Side-chain replacements in a minibinder against a RiboL-PSP-HEPN domain-containing protein

The target was a RiboL-PSP-HEPN domain-containing protein from Alphaproteobacteria.

Target sequence: MPKKKSAKKSADRFLTNCKKIDAFVYEIKIKGLSDNHLSWAFEYAIVRLYRDFEKLILECLVAAINNDTTQLSQKKGFDFPKHLTDEVCQYIIVGEKYFDFRGRSGLISTLKSYLADDHYLVVSVKKPAYREALDQFIVLRNFAAHDSDQSKAACLKALGKARISSAGSYLKVNNRFQALSSKLQKLTCEIRDSAPY

Starting binder sequence: DIDELFIRIKIAIDNTKDKEERQLLQMFSLVMKLVEKGLVSEDELQQFLDGLKKKAKDFPDIIQEFVKSFSKMVGEFFDDDDDDDDD

The two are predicted to dock like this:
């Protein structure tokens, strides 16, 4: 069968990548790096995890509409062809822009602009079990990547902290990175198990 | 000239006050872009054009004129893109 984006295959790829990132931070921890270098490694890890998650969401969204555009057509008020190639789906979702969602609420809003409220992607992402991880994961990545007063303030608010020196310094202690990675992996497994392909 | 049509569509989108009309023009612009980038098959293009024609029937003649101009510009993909409103 010709290859089309599959939520199951995209989920498996994300899970494999998570295991590679988890192994990376484990190896770094046991090497005895300086405290600053360890923090940098965790900042790299959260940035990679976020990139892989963005790709997962985009590919799942493409897979959700490429073989049945009924929900897309209802949401856009236009009679799309019933089947679309992955390239056309991606262009509809991203256009010539960069695919990005602004926080958990932005992620939900993006999914709802293409899919019904009861679609498994929308339902899975909205579950309270994943709220804290999604809120924290995104602000920690933004702080790690931008290191601005604005990103730091958003990070402090989401974490409920008065102070933070860096995203890496926060993530490297008490298995905080692993806890976030584990929650994203659980969400991804739910998506994989719910997806028809 | 497809570039001139893009300019006309952009101007129409910027100037329309009707949300539904703007959405239709934006969808038309999307279809034009997909054709320009070579992303659609002949069957997909015909289905997109059918959707545009169906939706455009509820709107002023200027919108229907955009659909006709686009169809002529991409040539005679489909012998069934005649419009009863030509009478």
């Amino acid at each position: 069968m010709p290859k089309k984006k599959s939520a199951k295959k995209s989920a498996d790829r994300f899970l494999t990548n998570c295991k590679k990132i988890d192994a990376f931070v484990y190896e770094i921890k046991i090497k005895g790096l300086s405290d600053n270098h360890l923090s940098w490694a965790f900042e790299y890890a959260i940035v990679r995890l976020y990139r892989d998650f963005e790709k997962l969401i985009l590919e799942c969204l493409v897979a959700a509409i490429n073989n049945d555009t009924t929900q897309l057509s209802q949401k856009k008020g236009f009679d799309f062809p019933k089947h679309l190639t992955d390239e056309v789906c991606q262009y509809i979702i991203v256009g010539e822009k960069y695919f990005d969602f602004r926080g958990r609420s932005g992620l939900i809003s993006t999914l709802k602009s293409y899919l019904a409220d009861d679609h498994y992607l929308v339902v899975s992402v909205k579950k309270p079990a994943y709220r804290e991880a999604l809120d924290q994961f995104i602000v920690l990545r933004n702080f790690a990547a931008h290191d601005s007063d604005q990103s730091k303030a958003a990070c402090l608010k989401a974490l409920g902290k008065a102070r933070i020196s860096s995203a890496g310094s926060y993530l490297k202690v008490n298995n905080r990175f692993q806890a976030l990675s584990s929650k994203l992996q659980k969400l991804t497994c739910e998506i994989r198990d719910s997806a028809p392909y | 000239d497809i570039d001139e049509l893009f300019i006309r569509i952009k101007i129409a989108i910027d100037n329309t006050k009707d949300k539904e009309e703007r959405q239709l023009l934006q969808m038309f612009s999307l279809v034009m872009k997909l054709v320009e980038k070579g992303l659609v098959s002949e069957d997909e293009l015909q289905q997109f054009l059918d959707g545009l024609k169906k939706k455009a029937k509820d709107f002023p003649d200027i919108i229907q004129e955009f659909v006709k101009s686009f169809s002529k510009m991409v040539g005679e993909f489909f012998d069934d893109d005649d419009d009863d409103d030509d009478d």

Every structure and outcome described here was computed rather than measured, with binding judged from models of the complex.

After the first replacement, L30->I, the binder was predicted to hold the target more loosely than the starting design did. L30, on the binder's second helix, had rested against the target's Y91 and I92. With isoleucine there, the binder could not be placed reliably on the target. Isoleucine is as hydrophobic as leucine but branches closer to the backbone, so shape was the likely cause. The starting design remained the running best.

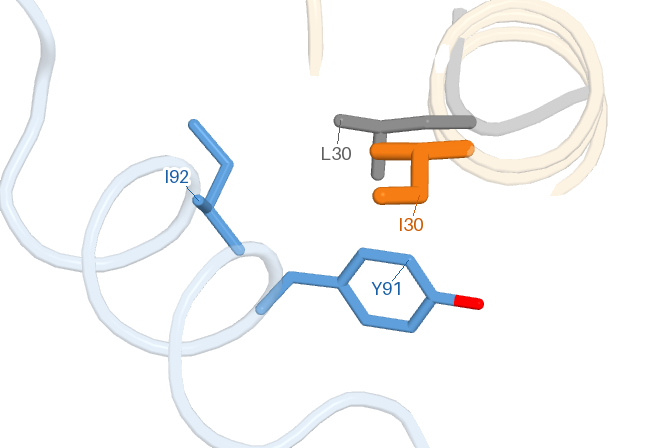
Binder replacement L30->I beside target Y91 and I92, with the old side chain in gray, the new one in orange and the target's residues in blue. Throughout, dashed lines are the polar contacts of just the one model drawn; some don't hold up in repeat predictions, and the text doesn't count them.

The next step, F48->I, probably left binding looser than in the running best, going by the prediction. F48, on the binder's third helix, had lain against the target's F78, F80, P81 and L84, a hydrophobic stretch of loop. The variant gave no trustworthy complex from which to read new contacts. A broad aromatic ring plausibly covered this patch better than a smaller, branched side chain could, and F48 was kept.

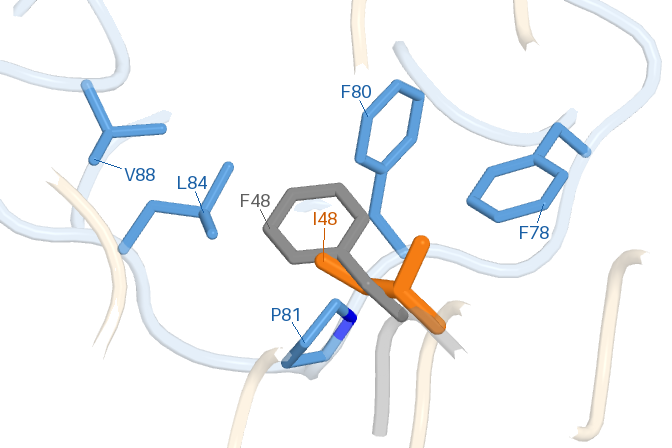
Binder replacement F48->I with target F78, F80, P81, L84 and V88.

Checked in silico, L34->Y looked like a severe downgrade. L34, on the binder's second helix, had packed against the target's V88 and Y91, and the tyrosine variant found no convincing way to sit on the target. A rigid ring with a polar hydroxyl may have been too much for a space that suited an aliphatic side chain. The replacement was dropped.

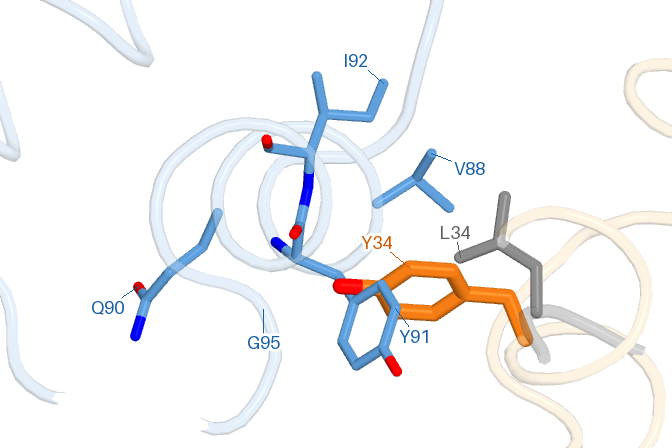
Binder replacement L34->Y, laid onto the earlier design's pose, with target V88, Q90, Y91, I92 and G95.

With G51->A swapped in, the design ended up a stronger predicted binder. G51, on the binder's third helix, had only grazed the target's F78 and D79, whereas alanine packed against both. The added methyl group probably filled a small gap beside the target's loop. Alanine also favors a helix far more than glycine does, which may have steadied this part of the binder. The variant became the running best.

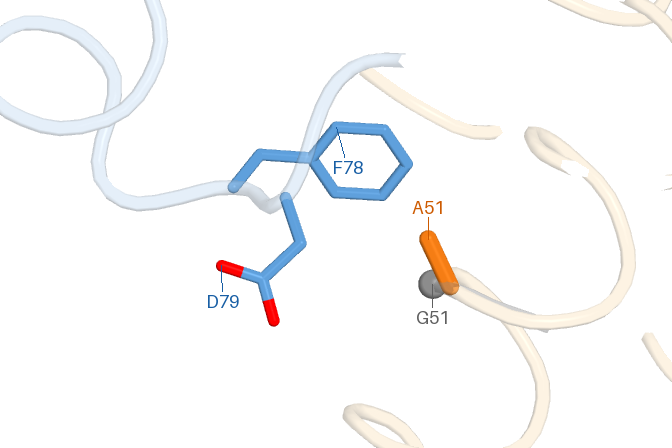
Binder replacement G51->A next to target F78 and D79.

After L30->I was tried again, now with A51 in place, the modelled binder held on more loosely than the running best. Leucine and isoleucine both touched the target's Y91, but contacts fell away elsewhere. The binder's L39 left target Y91, its F48 left target V88, and its E44 lost a hydrogen bond to the backbone of target T85. This suggested that a small change of shape had shifted how the whole binder sat. Leucine stayed.

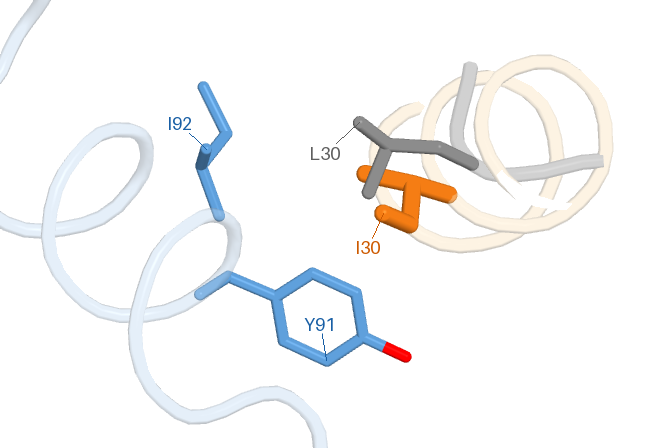
Binder replacement L30->I near target Y91 and I92.

L30->W came next, and the prediction pointed to far looser binding than in the running best. The binder's L30 had leaned on the target's Y91, while the tryptophan variant had no dependable placement at all. The large indole ring probably could not be accommodated against the target's helix, however much hydrophobic surface it offered. It was not carried forward.

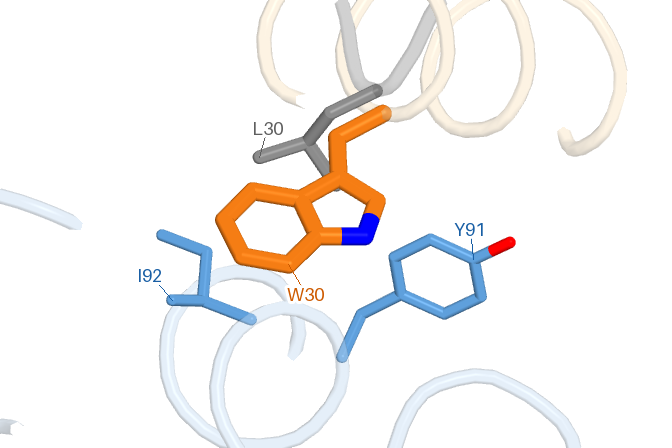
Binder replacement L30->W near target Y91 and I92.

In the computed comparison, L39->I looked like an upgrade. Position 39 lay in the loop between the binder's second and third helices, where leucine had reached only the target's Y91. Isoleucine kept that contact and also met the target's E87 and V88. Carrying bulk nearer the backbone apparently suited this loop, letting it lie against more of the target's helix. I39 joined A51 in the running best.

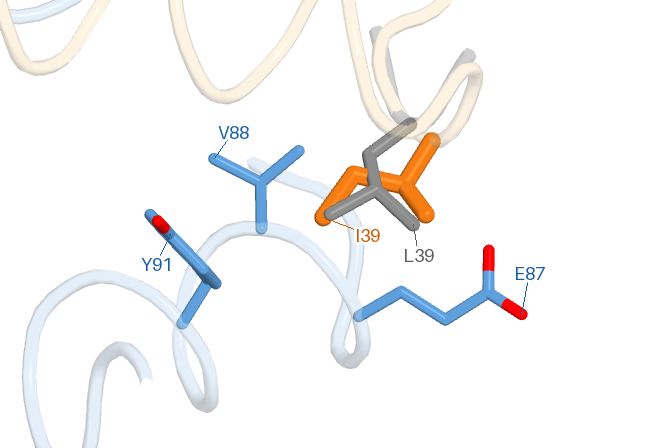
Binder replacement L39->I with target E87, V88 and Y91.

Swapping in L34->M left the design predicted to bind much like the running best. Methionine at binder position 34 packed on the target's V88 and Y91, just as leucine had. It is flexible, close to leucine in volume and unbranched near the backbone, so it could presumably fill the same space without adding anything. L34 was retained.

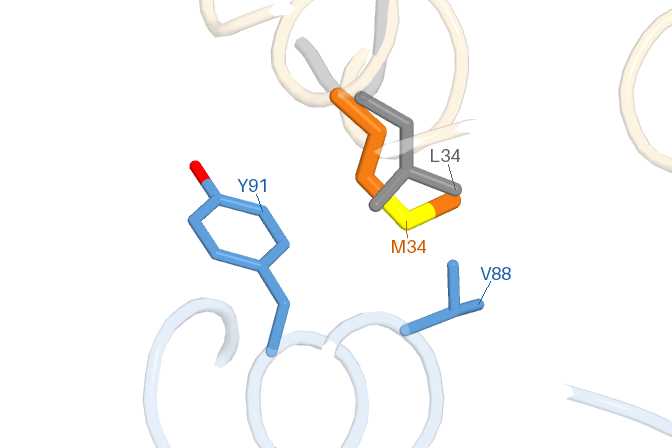
Binder replacement L34->M against target V88 and Y91.

After K33->L, the binder was expected to hold the target far more loosely than the running best did. K33, on the binder's second helix, had lain against the target's Y91, and the leucine variant yielded no reliable complex. Lysine can rest its carbon chain on a ring while keeping its charged tip in water, and that charge may have complemented the target's nearby E96. However, the salt bridge it made with E96 in the starting design was already absent from the running best, so the contacts did not fully explain so large a drop. Lysine stayed.

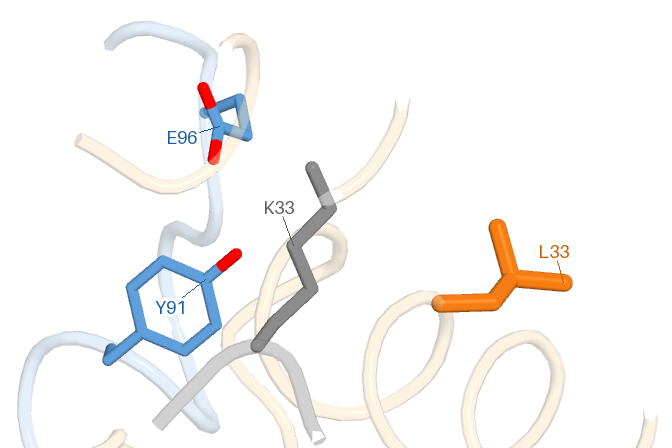
Binder replacement K33->L, laid onto the earlier design's pose, with target Y91 and E96.

With M27->I, modelled binding was probably tighter than in the running best. M27, on the binder's second helix, had touched the target's F78 and F80, and isoleucine kept only F78. Elsewhere, the binder's L24 came onto target F78, while its F48 drew away from target V88. Closer packing around the target's F78 may have outweighed the losses, though the contacts alone did not settle this. I27 was carried forward with I39 and A51.

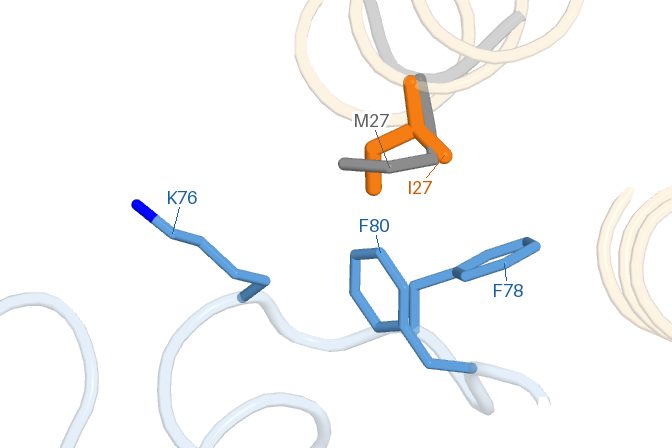
Binder replacement M27->I with target K76, F78 and F80.

Once modelled, L34->V looked like a major downgrade. Valine at binder position 34 still touched the target's V88 and Y91, and the binder's I39 even regained a contact with target V88 that had lapsed in the running best. The contacts therefore gave no clear reason for the loss. Valine is shorter than leucine or methionine and less favorable in a helix, so it may have met the same partners less snugly. The running best was unchanged.

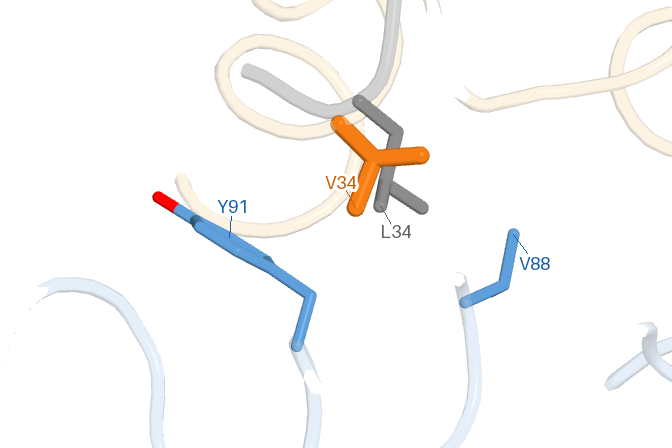
Binder replacement L34->V against target V88 and Y91.

With L24->F in place, predicted binding ended up about level with the running best. Both side chains at this position on the binder's second helix packed on the target's F78. The variant also brought the binder's I27 against target K76 and its I39 against target V88. Neither these additions nor the pairing of aromatic rings gave a clear advantage, and L24 was kept.

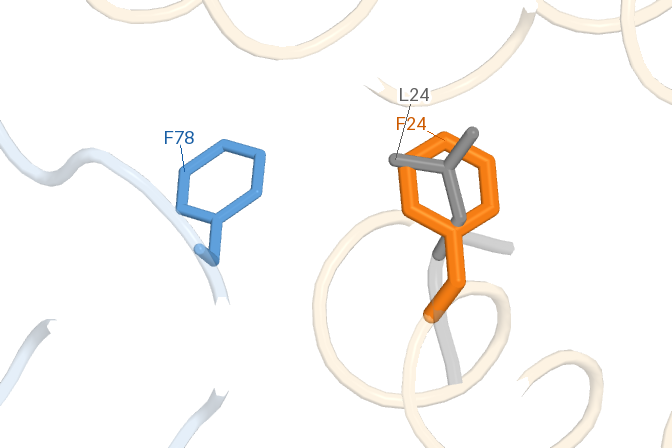
Binder replacement L24->F beside target F78.

After L30->K, the binder's predicted grip was looser than that of the running best. The binder's L30 had by now been packing on both Y91 and I92 of the target. Lysine stayed against Y91 but exchanged the packing on I92 for a hydrogen bond to its backbone, and the binder's F48 returned to target V88. The new bond probably did not repay the cost of bringing a charge into hydrophobic surroundings. The replacement was set aside.

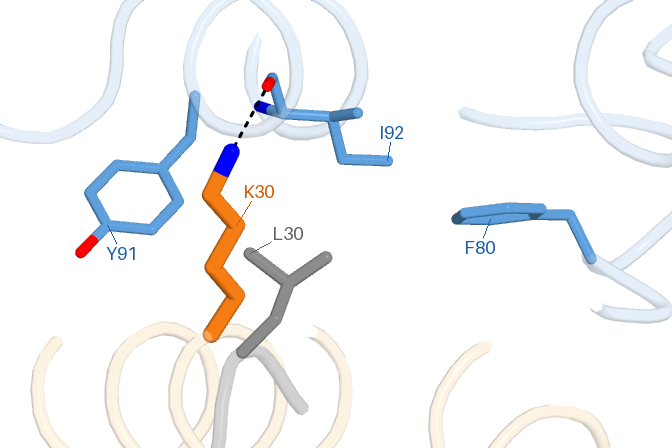
Binder replacement L30->K with target F80, Y91 and I92.

L30->I was then made on the design carrying I27, I39 and A51, and its computed binding was hard to tell from that of the running best. Isoleucine kept the target's Y91 and lost its I92, while the binder's I27 picked up target F80 and its F48 picked up target V88. Those gains may have offset the loss. A replacement that had hurt earlier designs was thus tolerated in this one, but it offered no benefit and L30 stayed.

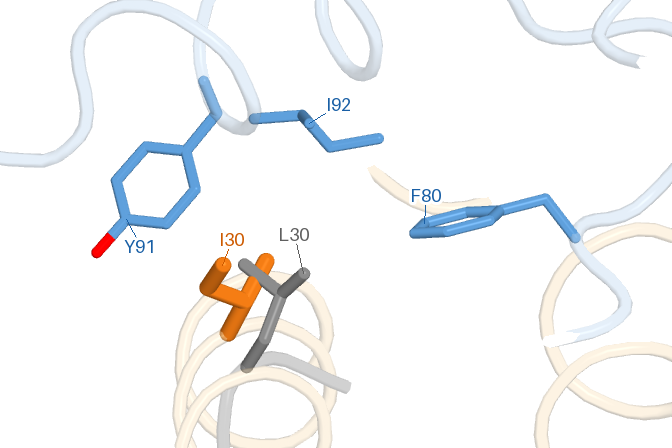
Binder replacement L30->I with target F80, Y91 and I92.

Checked in silico, G75->K looked like a wash. Position 75 sat on the binder's fourth helix, and neither glycine nor lysine made lasting contact with the target. Lysine generally suits a helix better than glycine, but any such benefit did not show in predicted binding. The running best kept G75.

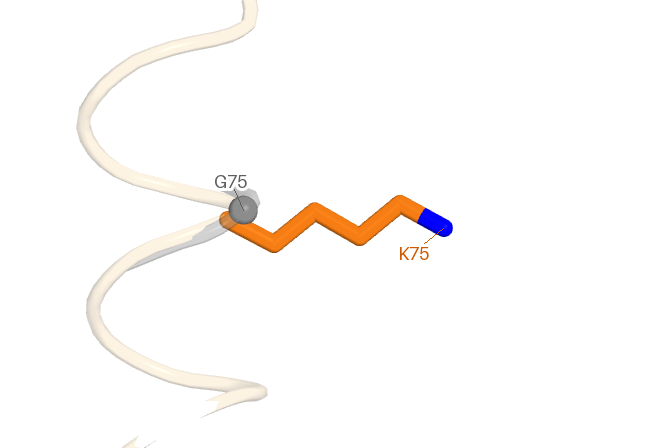
Binder replacement G75->K, with no target residue near enough to be drawn.

Swapping in E65->Q gave a design expected to bind about as well as the running best. This position was also on the binder's fourth helix, without a persistent target partner before or after. Glutamine removed a negative charge while keeping nearly the same shape, which apparently mattered little away from the interface. The replacement was not adopted.

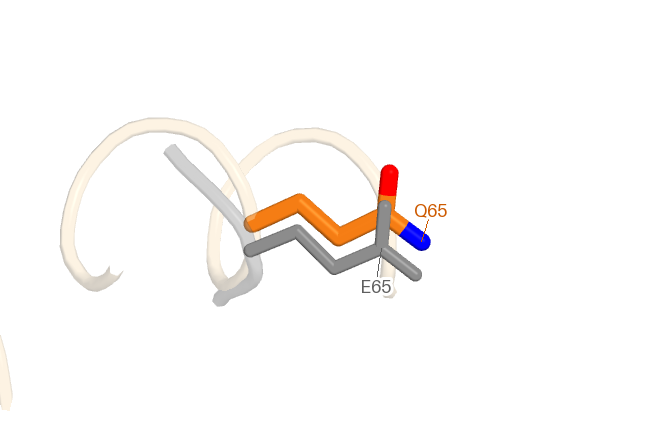
Binder replacement E65->Q, with no target residue close enough to appear.

After F48->I was repeated on the running best, the modelled binder held on more loosely. This time the new contacts could be read. The binder's phenylalanine had spanned the target's F78, F80, P81 and L84, whereas isoleucine reached only F78 and P81. The binder's I27 gained a contact with target F80, without making up the difference. This supported the inference that the ring's breadth mattered on this loop, and F48 stayed.

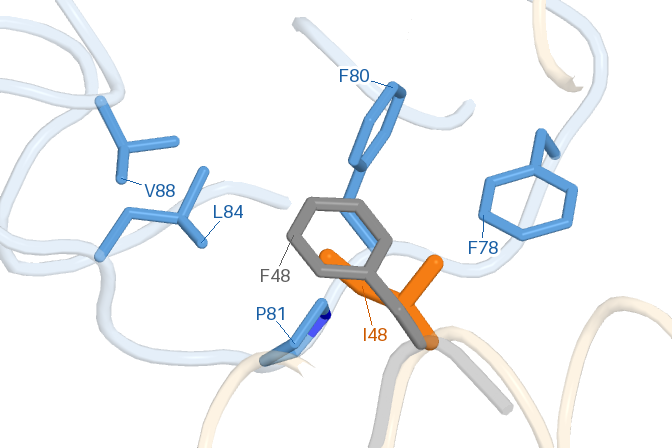
Binder replacement F48->I among target F78, F80, P81, L84 and V88.

For I39->K, the prediction was that binding had probably loosened relative to the running best. Isoleucine in the binder's loop had packed on the target's E87 and Y91. Lysine kept both and added a salt bridge to E87, while the binder's F48 regained target V88. Salt bridges often yield little once the cost of stripping water from both charges is paid, and a flexible lysine may have packed less firmly than a compact isoleucine. I39 was kept.

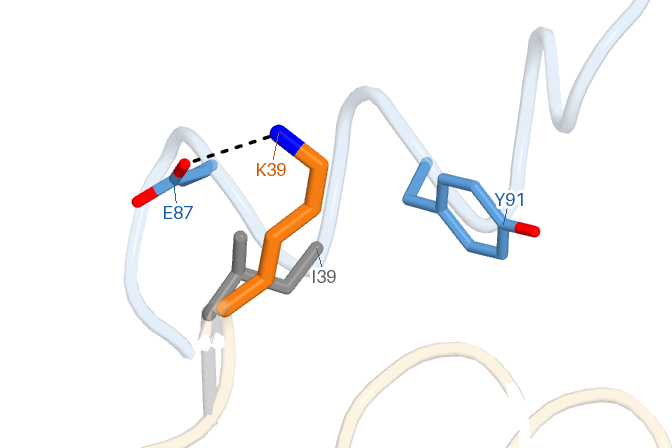
Binder replacement I39->K beside target E87 and Y91.

The best design overall carried M27->I + L39->I + G51->A. It was predicted to bind far more strongly than the starting design, and its interface was modelled with confidence.

Final binder sequence: DIDELFIRIKIAIDNTKDKEERQLLQIFSLVMKLVEKGIVSEDELQQFLDALKKKAKDFPDIIQEFVKSFSKMVGEFFDDDDDDDDD

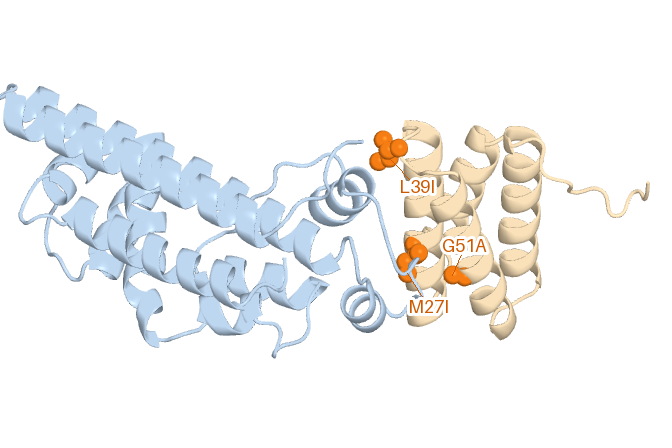
The whole final complex, with the target in pale blue, the binder in pale orange and the side chains that differ from the start as orange spheres.

The predictions favored a binder that laid well-fitted hydrophobic side chains over two neighboring parts of the target. One was the target's loop from F78 to L84. Here the binder did best with a broad aromatic ring at 48, alanine rather than glycine at 51, and isoleucine rather than methionine at 27. These gathered around target F78 together with the binder's L24 and L52, and phenylalanine served about as well as leucine at 24. The binder's Q47 lay on target P81 and its E44 hydrogen-bonded to the backbone of target T85, though neither was varied.

The other part was the target's helix bearing E87, V88, Y91 and I92. Against it, the predictions favored leucine at binder position 30, leucine or methionine at 34, isoleucine at 39, and lysine over leucine at 33. The binder's K37 made a salt bridge with target E96, whose worth was not tested.

The models disfavored tryptophan at binder position 30, tyrosine or valine at 34, and isoleucine in place of the ring at 48, while isoleucine at 30 was neutral at best. They also disfavored lysine at 30 or 39, even though it formed a new polar contact in each case. The replacements on the binder's fourth helix made no clear difference, and every predicted gain came from a modest change in nonpolar size or shape at the interface.